# A two-helix minibinder on the sheet face of 2-C-methyl-D-erythritol 2,4-cyclodiphosphate synthase

The binder covers a face of bacterial 2-C-methyl-D-erythritol 2,4-cyclodiphosphate synthase made mostly of beta strands, where hydrophobic side chains lie among polar and charged ones. A loop and short helical segments complete the site.

Target sequence: MFRIGQSSDIHQLIQGRKLILGGVEIDHERGLLGHSDADALLHAIAESILGALALGDLGKHFPDTAKEYKNMNSLWMLQEVYKMMDKQGYKINNLDALIMIERPKMAPHIAKMRENVAAALHCDIDQVSIKATRGEKMGFVGREEGVLAQCIVLLIKK

The binder has 63 residues and lays two helices against this face.

Starting binder sequence: GKPTHSQRVRAVYLKSAERLARGARKDSGDRELTDAVAAALARVFMGQYRAVLSKLGAKETNQ

The predicted pose of the binder on its target:
């Protein structure tokens, strides 16, 4: 039995924040605004899994108003979502994620992002695809105002 | 001519749909089921592509 989930997540780029994507801190003059570490990629992956399981969204499970989740590490959050998936009797078949970011280049960081996600989800690296593309100076991505992350996940019953 | 930015982005989504479909076929020999999953994946990826174009203010070229 297969289940499909999807999610998109957008975070504003601002000065004074670290740029963390896929659990990787990336050297850049701006980072992502949010209550947690604002890892848009991990948020999209986690929420796509919740969606595939019909468990709602991240806000239901990790509310912004709960003090224990302030400055939450998104890799930890993804591990918690893995536990929810495992409890439901599902595992990752395959996932594919996209980062839309104008700068900096993501290519040097993709392999580590895939390792982090595969470890958190207890799957093989070849089940985790992460790609990046630019806005090419168009839209909020191209104006370097924010980052868009998306994921589509295919789950399979254990 | 050379593909536009939106055509290049569309190609990324189509290739992603194909990759996940191959994953389904790797884990199931049921061709009717995995063909249905592949069709569903194509629709979901195209839906995300269209939503992204709208959010970026880009226009989809006709195919």
């Amino acid at each position: 039995m297969f289940r499909i989930g999807q999610s998109s997540d957008i975070h504003q780029l601002i000065q004074g924040r670290k740029l963390i994507l896929g659990g990787v801190e990336i050297d850049h003059e701006r980072g992502l605004l949010g209550h947690s570490d604002a890892d848009a990629l991990l948020h999209a992956i986690a929420e796509s899994i919740l969606g595939a399981l019909a468990l709602g969204d991240l806000g239901k499970h990790f509310p912004d108003t709960a003090k224990e989740y302030k400055n939450m590490n998104s890799l930890w959050m993804l591990q918690e979502v893995y536990k929810m998936m495992d409890k439901q009797g599902y595992k990752i078949n395959n996932l594919d994620a996209l980062i839309m970011i104008e700068r900096p280049k993501m290519a040097p960081h993709i392999a580590k992002m895939r390792e982090n996600v595969a470890a958190a989800l207890h799957c093989d690296i070849d089940q985790v695809s992460i790609k990046a593309t630019r806005g090419e100076k168009m839209g909020f991505v191209g104006r370097e105002e924010g980052v868009l992350a998306q994921c589509i996940v295919l789950l399979i019953k254990k | 001519g050379k593909p536009t930015h939106s055509q290049r982005v569309r190609a990324v989504y189509l290739k992603s749909a194909e990759r996940l479909a191959r994953g389904a076929r790797k884990d199931s020999g049921d061709r009717e089921l995995t063909d249905a999953v592949a069709a569903a994946l194509a629709r979901v990826f195209m839906g995300q592509y269209r939503a992204v174009l709208s959010k970026l203010g880009a226009k989809e070229t006709n195919q």

All structures and effects on binding described here are computed, and however reasonable they look, none has been measured. Each candidate makes one or two substitutions in the incumbent, the best binder so far, and is compared with it.

## Helix 1 and helix 2 across the sheet

The first candidate puts leucine in place of Ser16, a helix 1 residue that hydrogen-bonds to target Asp96 and Lys131. This is expected to reduce affinity sharply. No reliable binding pose emerges, probably because leucine brings bulk to a charged site and cannot make the hydroxyl's bonds.

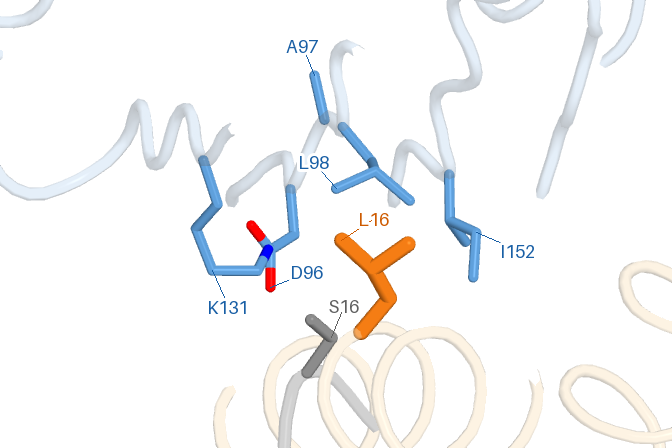
Leucine (orange) in place of binder Ser16 (gray), with target residues in blue, including Asp96, Leu98 and Lys131. Throughout, dashed lines are the polar contacts of just the one model drawn; the discussion ignores those that don't recur across predictions.

Further along helix 1, leucine is tried in place of Ala24, which rests against target Phe2. The substitution is predicted to be strongly deleterious. The complex cannot be modelled with confidence, and a plausible reading is that the helix lies too close to the sheet here to fit leucine.

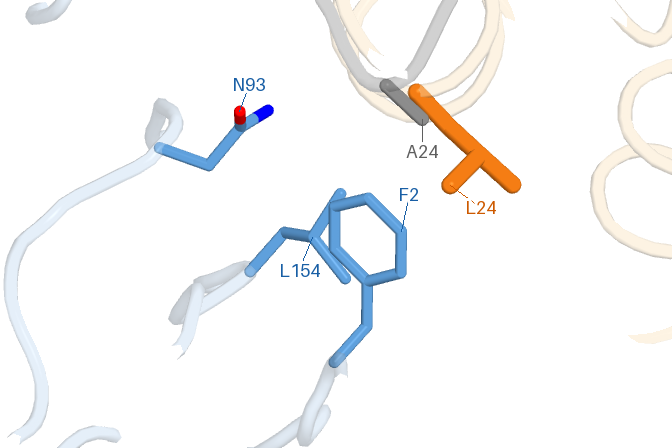
Leucine in place of binder Ala24, beside target Phe2, Asn93 and Leu154.

Alanine in place of Ser54 alters a helix 2 position with no consistent target contact. The predicted effect is neutral, and the starting design remains the incumbent. Alanine also stays clear of the target, which likely explains the indifference.

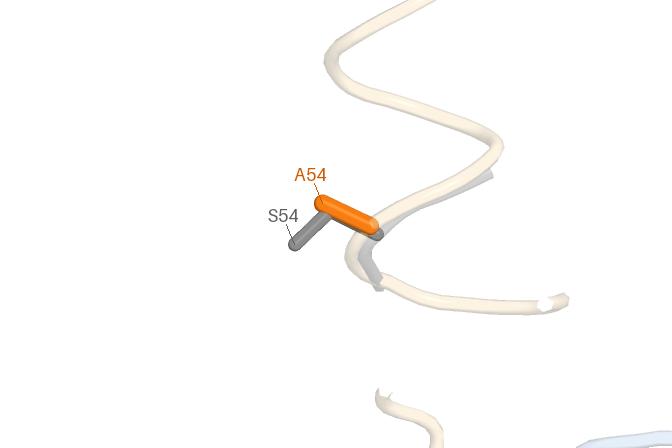
Alanine in place of binder Ser54, with no target residue near enough to draw.

One candidate combines arginine in place of Gly23, whose backbone hydrogen-bonds to target Asn93, with isoleucine in place of Val44, which touches target Gln6 and Ile152. Together they are expected to reduce affinity greatly. The binder has no dependable pose; either larger side chain could crowd the sheet, and their effects cannot be separated.

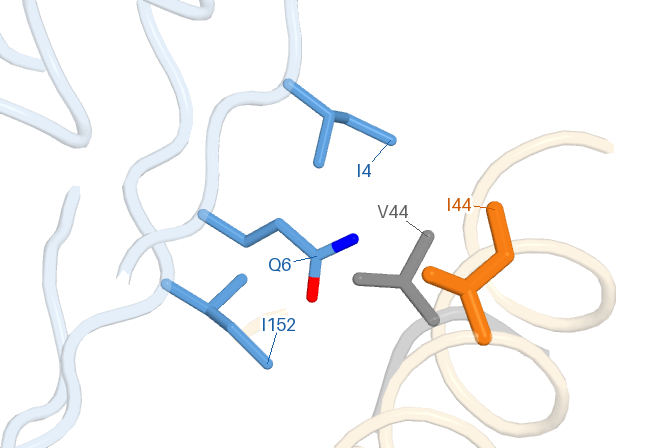
Isoleucine in place of binder Val44, laid onto the incumbent's pose beside target Ile4, Gln6 and Ile152.

## The two ends of the interface

Near the end of helix 2, leucine goes in place of Lys55, which lies against target Ile10. This is predicted to be beneficial, and the candidate becomes the incumbent. Leu55 only brushes target Ile10 and Phe140, while binder Gln48 gains a hydrogen bond to the backbone of target Cys151 and loses its packing against target Gln6. With so little direct contact, the gain may come from removing a charge from hydrophobic surroundings.

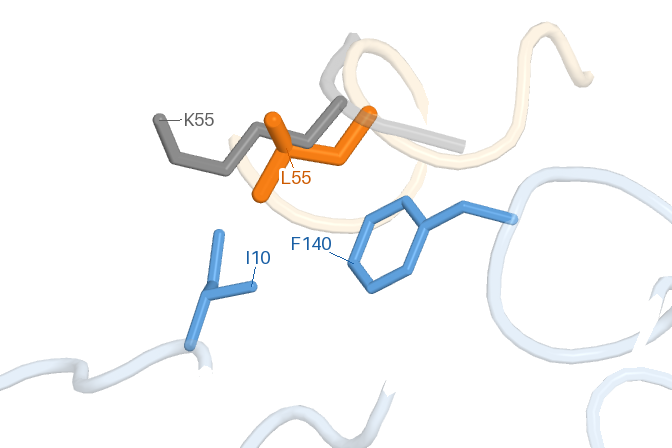
Leucine in place of binder Lys55, near target Ile10 and Phe140.

Glutamine in place of Gly23 adds a side chain where the binder's backbone bonds to target Asn93. A strongly deleterious effect is predicted. Gln23 leans on target Asn94, but binder Arg19 loses contact with target Ser129, and binder Leu20 with target Ile152. The side chain seems to disturb the seating of helix 1.

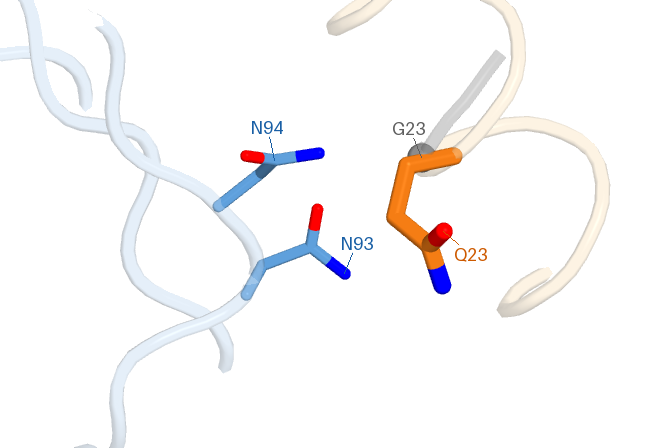
Glutamine in place of binder Gly23, beside target Asn93 and Asn94.

At the same backbone contact with target Asn93, another candidate has threonine in place of Gly23. It is expected to reduce affinity, though less than glutamine. Thr23 hydrogen-bonds to target Asn93 and Asn94, yet the same two neighboring contacts disappear, along with the bond from binder Arg19 to the backbone of target Asp126. Glycine probably allows a close approach worth more than the added bonds.

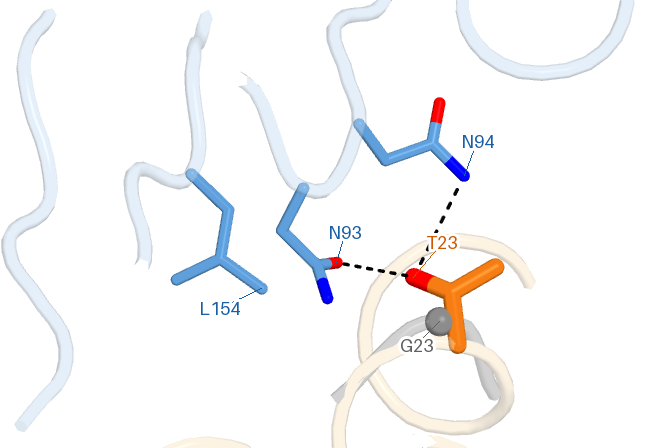
Threonine in place of binder Gly23, with target Asn93, Asn94 and Leu154.

Early in helix 1, tyrosine is put in place of His5, which hydrogen-bonds to the backbone of target Arg134 and lies along target Gly135, Glu136 and Met138. The substitution is expected to enhance affinity and is carried forward. Tyr5 keeps the same partners, while binder Gln48 loses its bond to target Cys151. The larger ring may cover the loop better, but the contacts alone do not explain the gain.

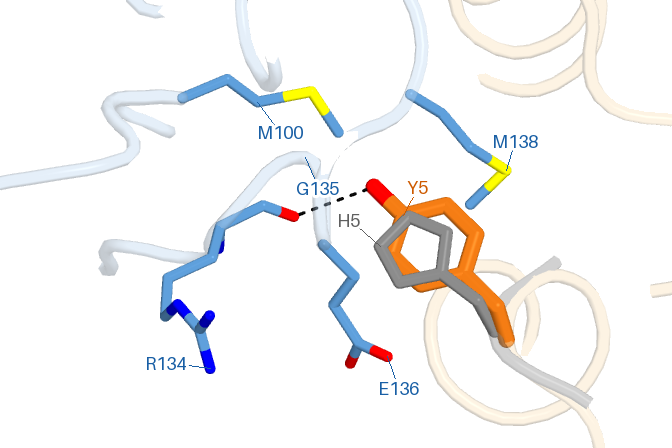
Tyrosine in place of binder His5, with target Arg134, Gly135, Glu136 and Met138.

Glutamine in place of Leu56 changes a residue that sits against target Met100 and Val141 and shares a backbone hydrogen bond with target Gly139. This candidate is predicted to be deleterious. Gln56 bonds to the backbone of target Met138, Phe140 and Val141 but leaves Met100, suggesting that these polar contacts do not repay the lost hydrophobic packing.

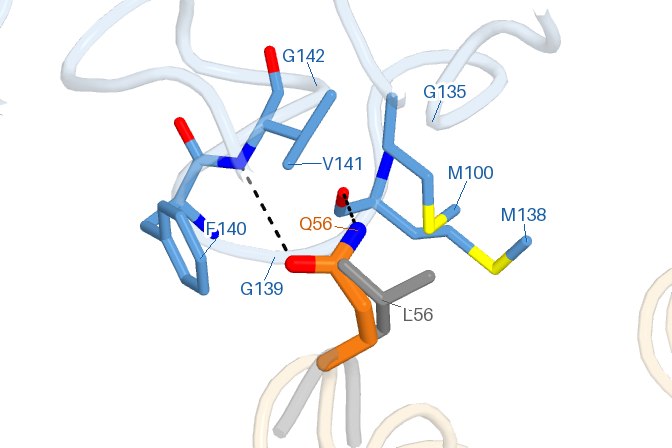
Glutamine in place of binder Leu56, among target Met100, Met138, Gly139, Phe140 and Val141.

## Helix 2 along the strands

Methionine in place of Leu41, which touches target Ile4, is paired with phenylalanine in place of Leu56, the neighbor of target Met100 and Val141. The pair is expected to reduce affinity by a wide margin. Met41 additionally reaches target Ile152 and Phe56 reaches target Phe140, but the backbone bond to target Gly139 goes, and binder Arg19 and Phe45 lose contacts with target Asp96. The binder may shift to accommodate the new shapes, though neither substitution can be singled out.

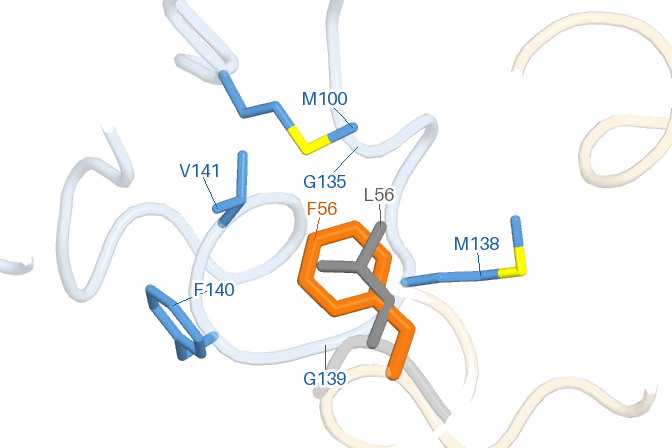
Phenylalanine in place of binder Leu56, with target Met100, Gly139, Phe140 and Val141.

Tyrosine in place of Leu41 changes the contact with target Ile4 on its own. The prediction is strongly deleterious, with no trustworthy pose. A rigid ring with a polar tip probably fits poorly on this aliphatic patch.

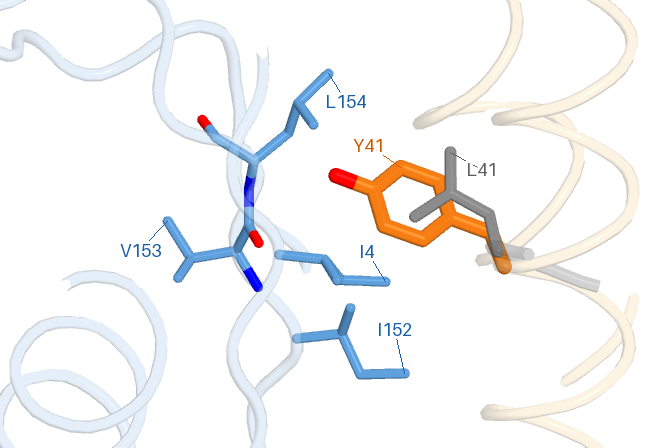
Tyrosine in place of binder Leu41, near target Ile4, Ile152 and Leu154.

The next candidate has lysine in place of Arg8, the salt-bridge partner of target Glu136, and threonine in place of Gln48, which hydrogen-bonds to target Gln6 and the Ser7 backbone and lies across target Gln150 and Ile152. It is expected to reduce affinity. Lys8 preserves the salt bridge, whereas Thr48 retains only the Gln6 bond. Lost reach at position 48 is the likelier cause, although the pairing leaves this unproven.

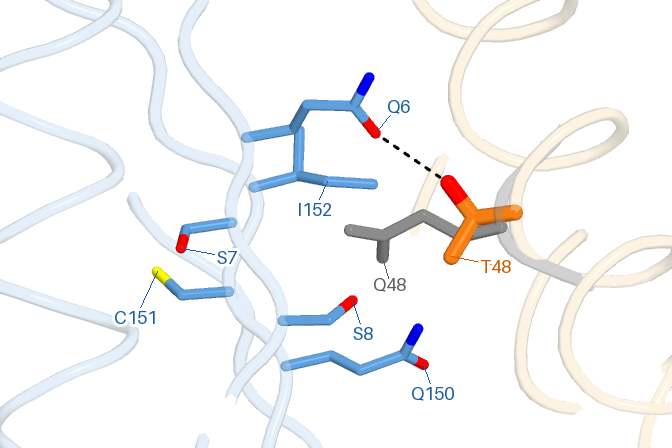
Threonine in place of binder Gln48, with target Gln6, Ser7, Gln150 and Ile152.

Alanine in place of Phe45, which contacts target Asp96 and Ile152, comes with glutamine in place of Ala51, which has no lasting target contact. The combination is predicted to be beneficial and becomes the incumbent. Ala45 only grazes Ile152, and Gln51 hydrogen-bonds to target Ser8 and Gln150. Binder Gln48 regains its bond to target Cys151, and binder Leu55 settles against target Phe140 and Leu148. Helix 2 may sit better overall, but the credit belongs to the pair.

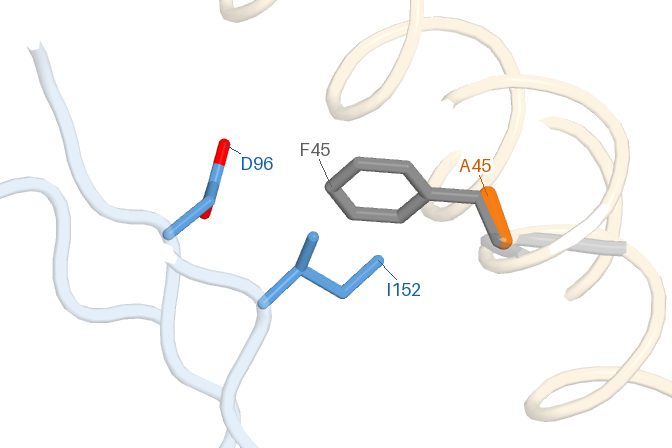
Alanine in place of binder Phe45, beside target Asp96 and Ile152.

## The flanks of helix 1

With alanine in place of Asp27, the binder changes a residue that hydrogen-bonds to target Asn93 and touches target Ile156. Affinity is expected to stay about the same, so Asp27 is retained. Ala27 contacts target Phe2 instead, which may offset what is lost.

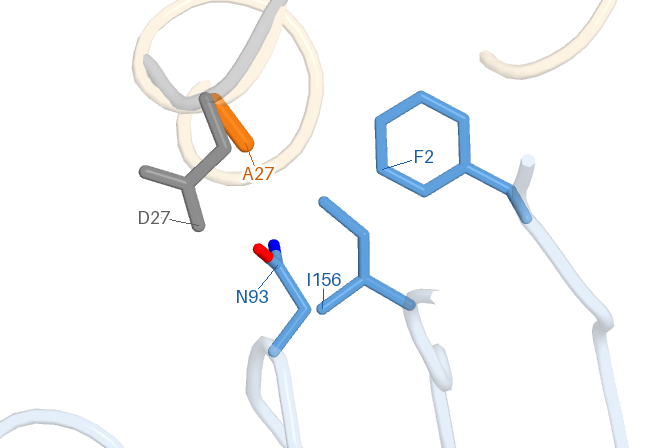
Alanine in place of binder Asp27, with target Phe2, Asn93 and Ile156.

Leucine in place of Val9 lengthens a side chain that does not regularly meet the target. It is predicted to be neutral and is not adopted. Leu9 just reaches target Met100 and Thr133, apparently too lightly to matter.

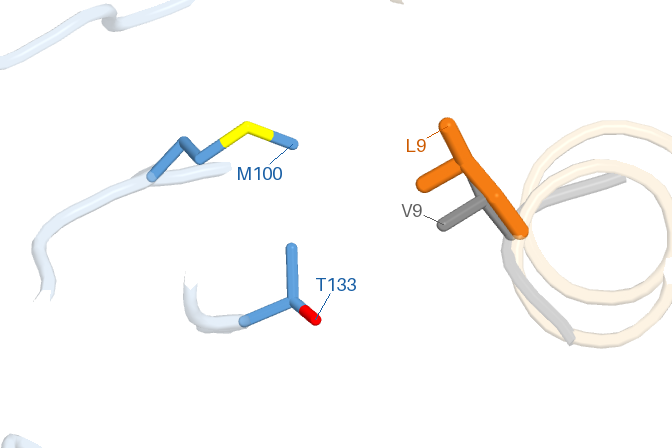
Leucine in place of binder Val9, near target Met100 and Thr133.

One turn along, isoleucine stands in place of Val12, which rests on target Lys131. The incumbent holds, as the predicted effect is neutral. Ile12 adds contact with target Thr133 while binder Leu55 loses target Phe140, possibly an even trade.

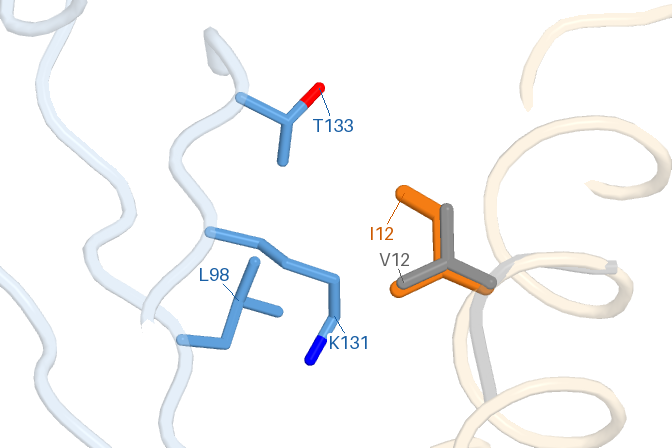
Isoleucine in place of binder Val12, with target Leu98, Lys131 and Thr133.

## Helix 2 around target Gln150

Glutamate in place of Ala36, which has no stable target contact, accompanies asparagine in place of Gln48, now bonded to target Gln6 and the backbone of target Ser7 and Cys151. This candidate is expected to reduce affinity. Glu36 stays off the target, Asn48 merely touches target Gln150, and binder Ser16 loses its bond to target Lys131. The shorter amide probably cannot reach its partners, although an effect of Glu36 is not excluded.

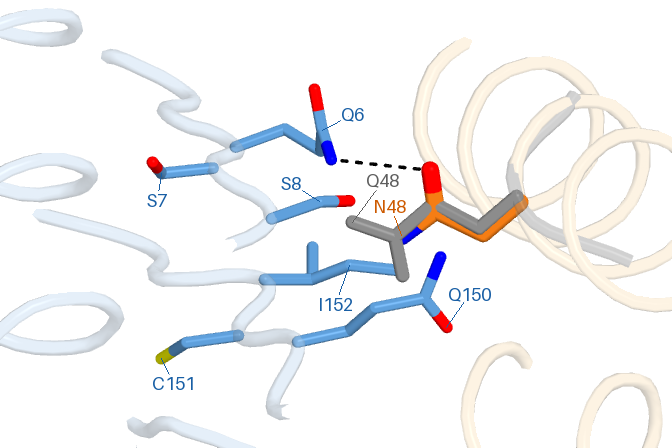
Asparagine in place of binder Gln48, with target Gln6, Ser7, Gln150 and Cys151.

Methionine in place of Val52 extends a side chain that contacts target Met100. No clear change in affinity is predicted, and valine stays. Met52 also reaches target Leu148, but binder Leu55 and Leu56 lose target Phe140 and Met138 respectively, so packing seems to be redistributed without net gain.

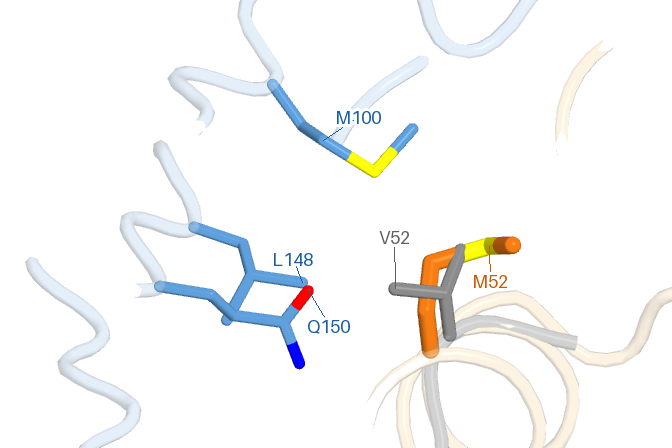
Methionine in place of binder Val52, beside target Met100, Leu148 and Gln150.

Leucine in place of Gln51 exchanges the amide that bonds to target Ser8 and Gln150 for a nonpolar group. This is predicted to be neutral, leaving the incumbent unchanged. Leu51 only skims both residues, while binder Tyr13 and Gln48 gain contacts with target Gln150. The Gln51 bonds thus appear replaceable, which cautions against crediting them with the earlier paired gain.

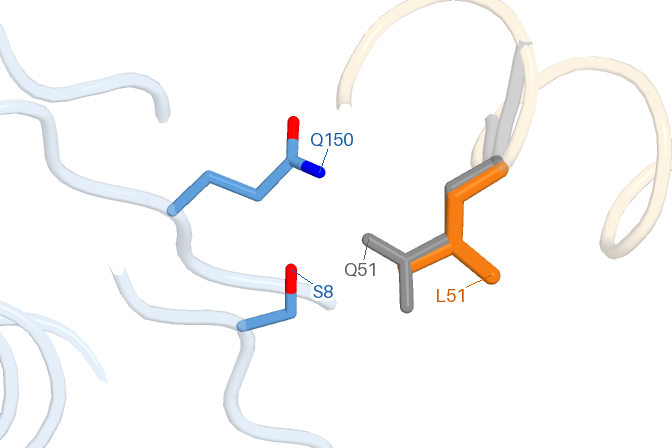
Leucine in place of binder Gln51, near target Ser8 and Gln150.

## The whole interface

The best design carries tyrosine in place of His5, alanine in place of Phe45, glutamine in place of Ala51 and leucine in place of Lys55. Together these are expected to enhance affinity greatly over the start, and the interface is modelled with confidence.

Final binder sequence: GKPTYSQRVRAVYLKSAERLARGARKDSGDRELTDAVAAALARVAMGQYRQVLSLLGAKETNQ

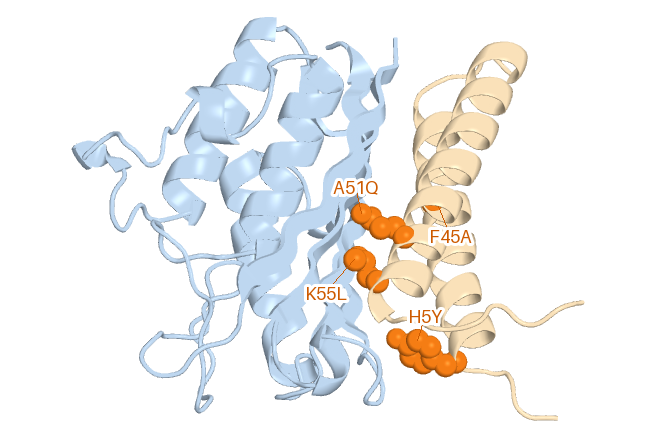
The final complex, with the target pale blue, the binder pale orange and side chains that differ from the start as orange spheres.

On binder helix 1, the predictions favor small residues where it approaches the sheet: serine at 16 for target Asp96 and Lys131, glycine at 23 beside target Asn93, and alanine at 24 against target Phe2. Larger residues are best avoided here, even when they add hydrogen bonds. At the target loop, tyrosine is preferred to histidine at binder position 5, with Arg8 nearby pairing with target Glu136.

On helix 2, they favor leucine at 41 over target Ile4, the full reach of glutamine at 48, and leucines at 55 and 56 for the hydrophobic patch around target Ile10, Met100 and Val141. Ala45 and Gln51 are favored as a pair, though leucine serves about as well at 51. Tyrosine at 41, glutamine at 56 and probably shorter side chains at 48 are disfavored. Binder positions 9, 12, 27, 52 and 54 tolerate the substitutions tried, without a predicted gain.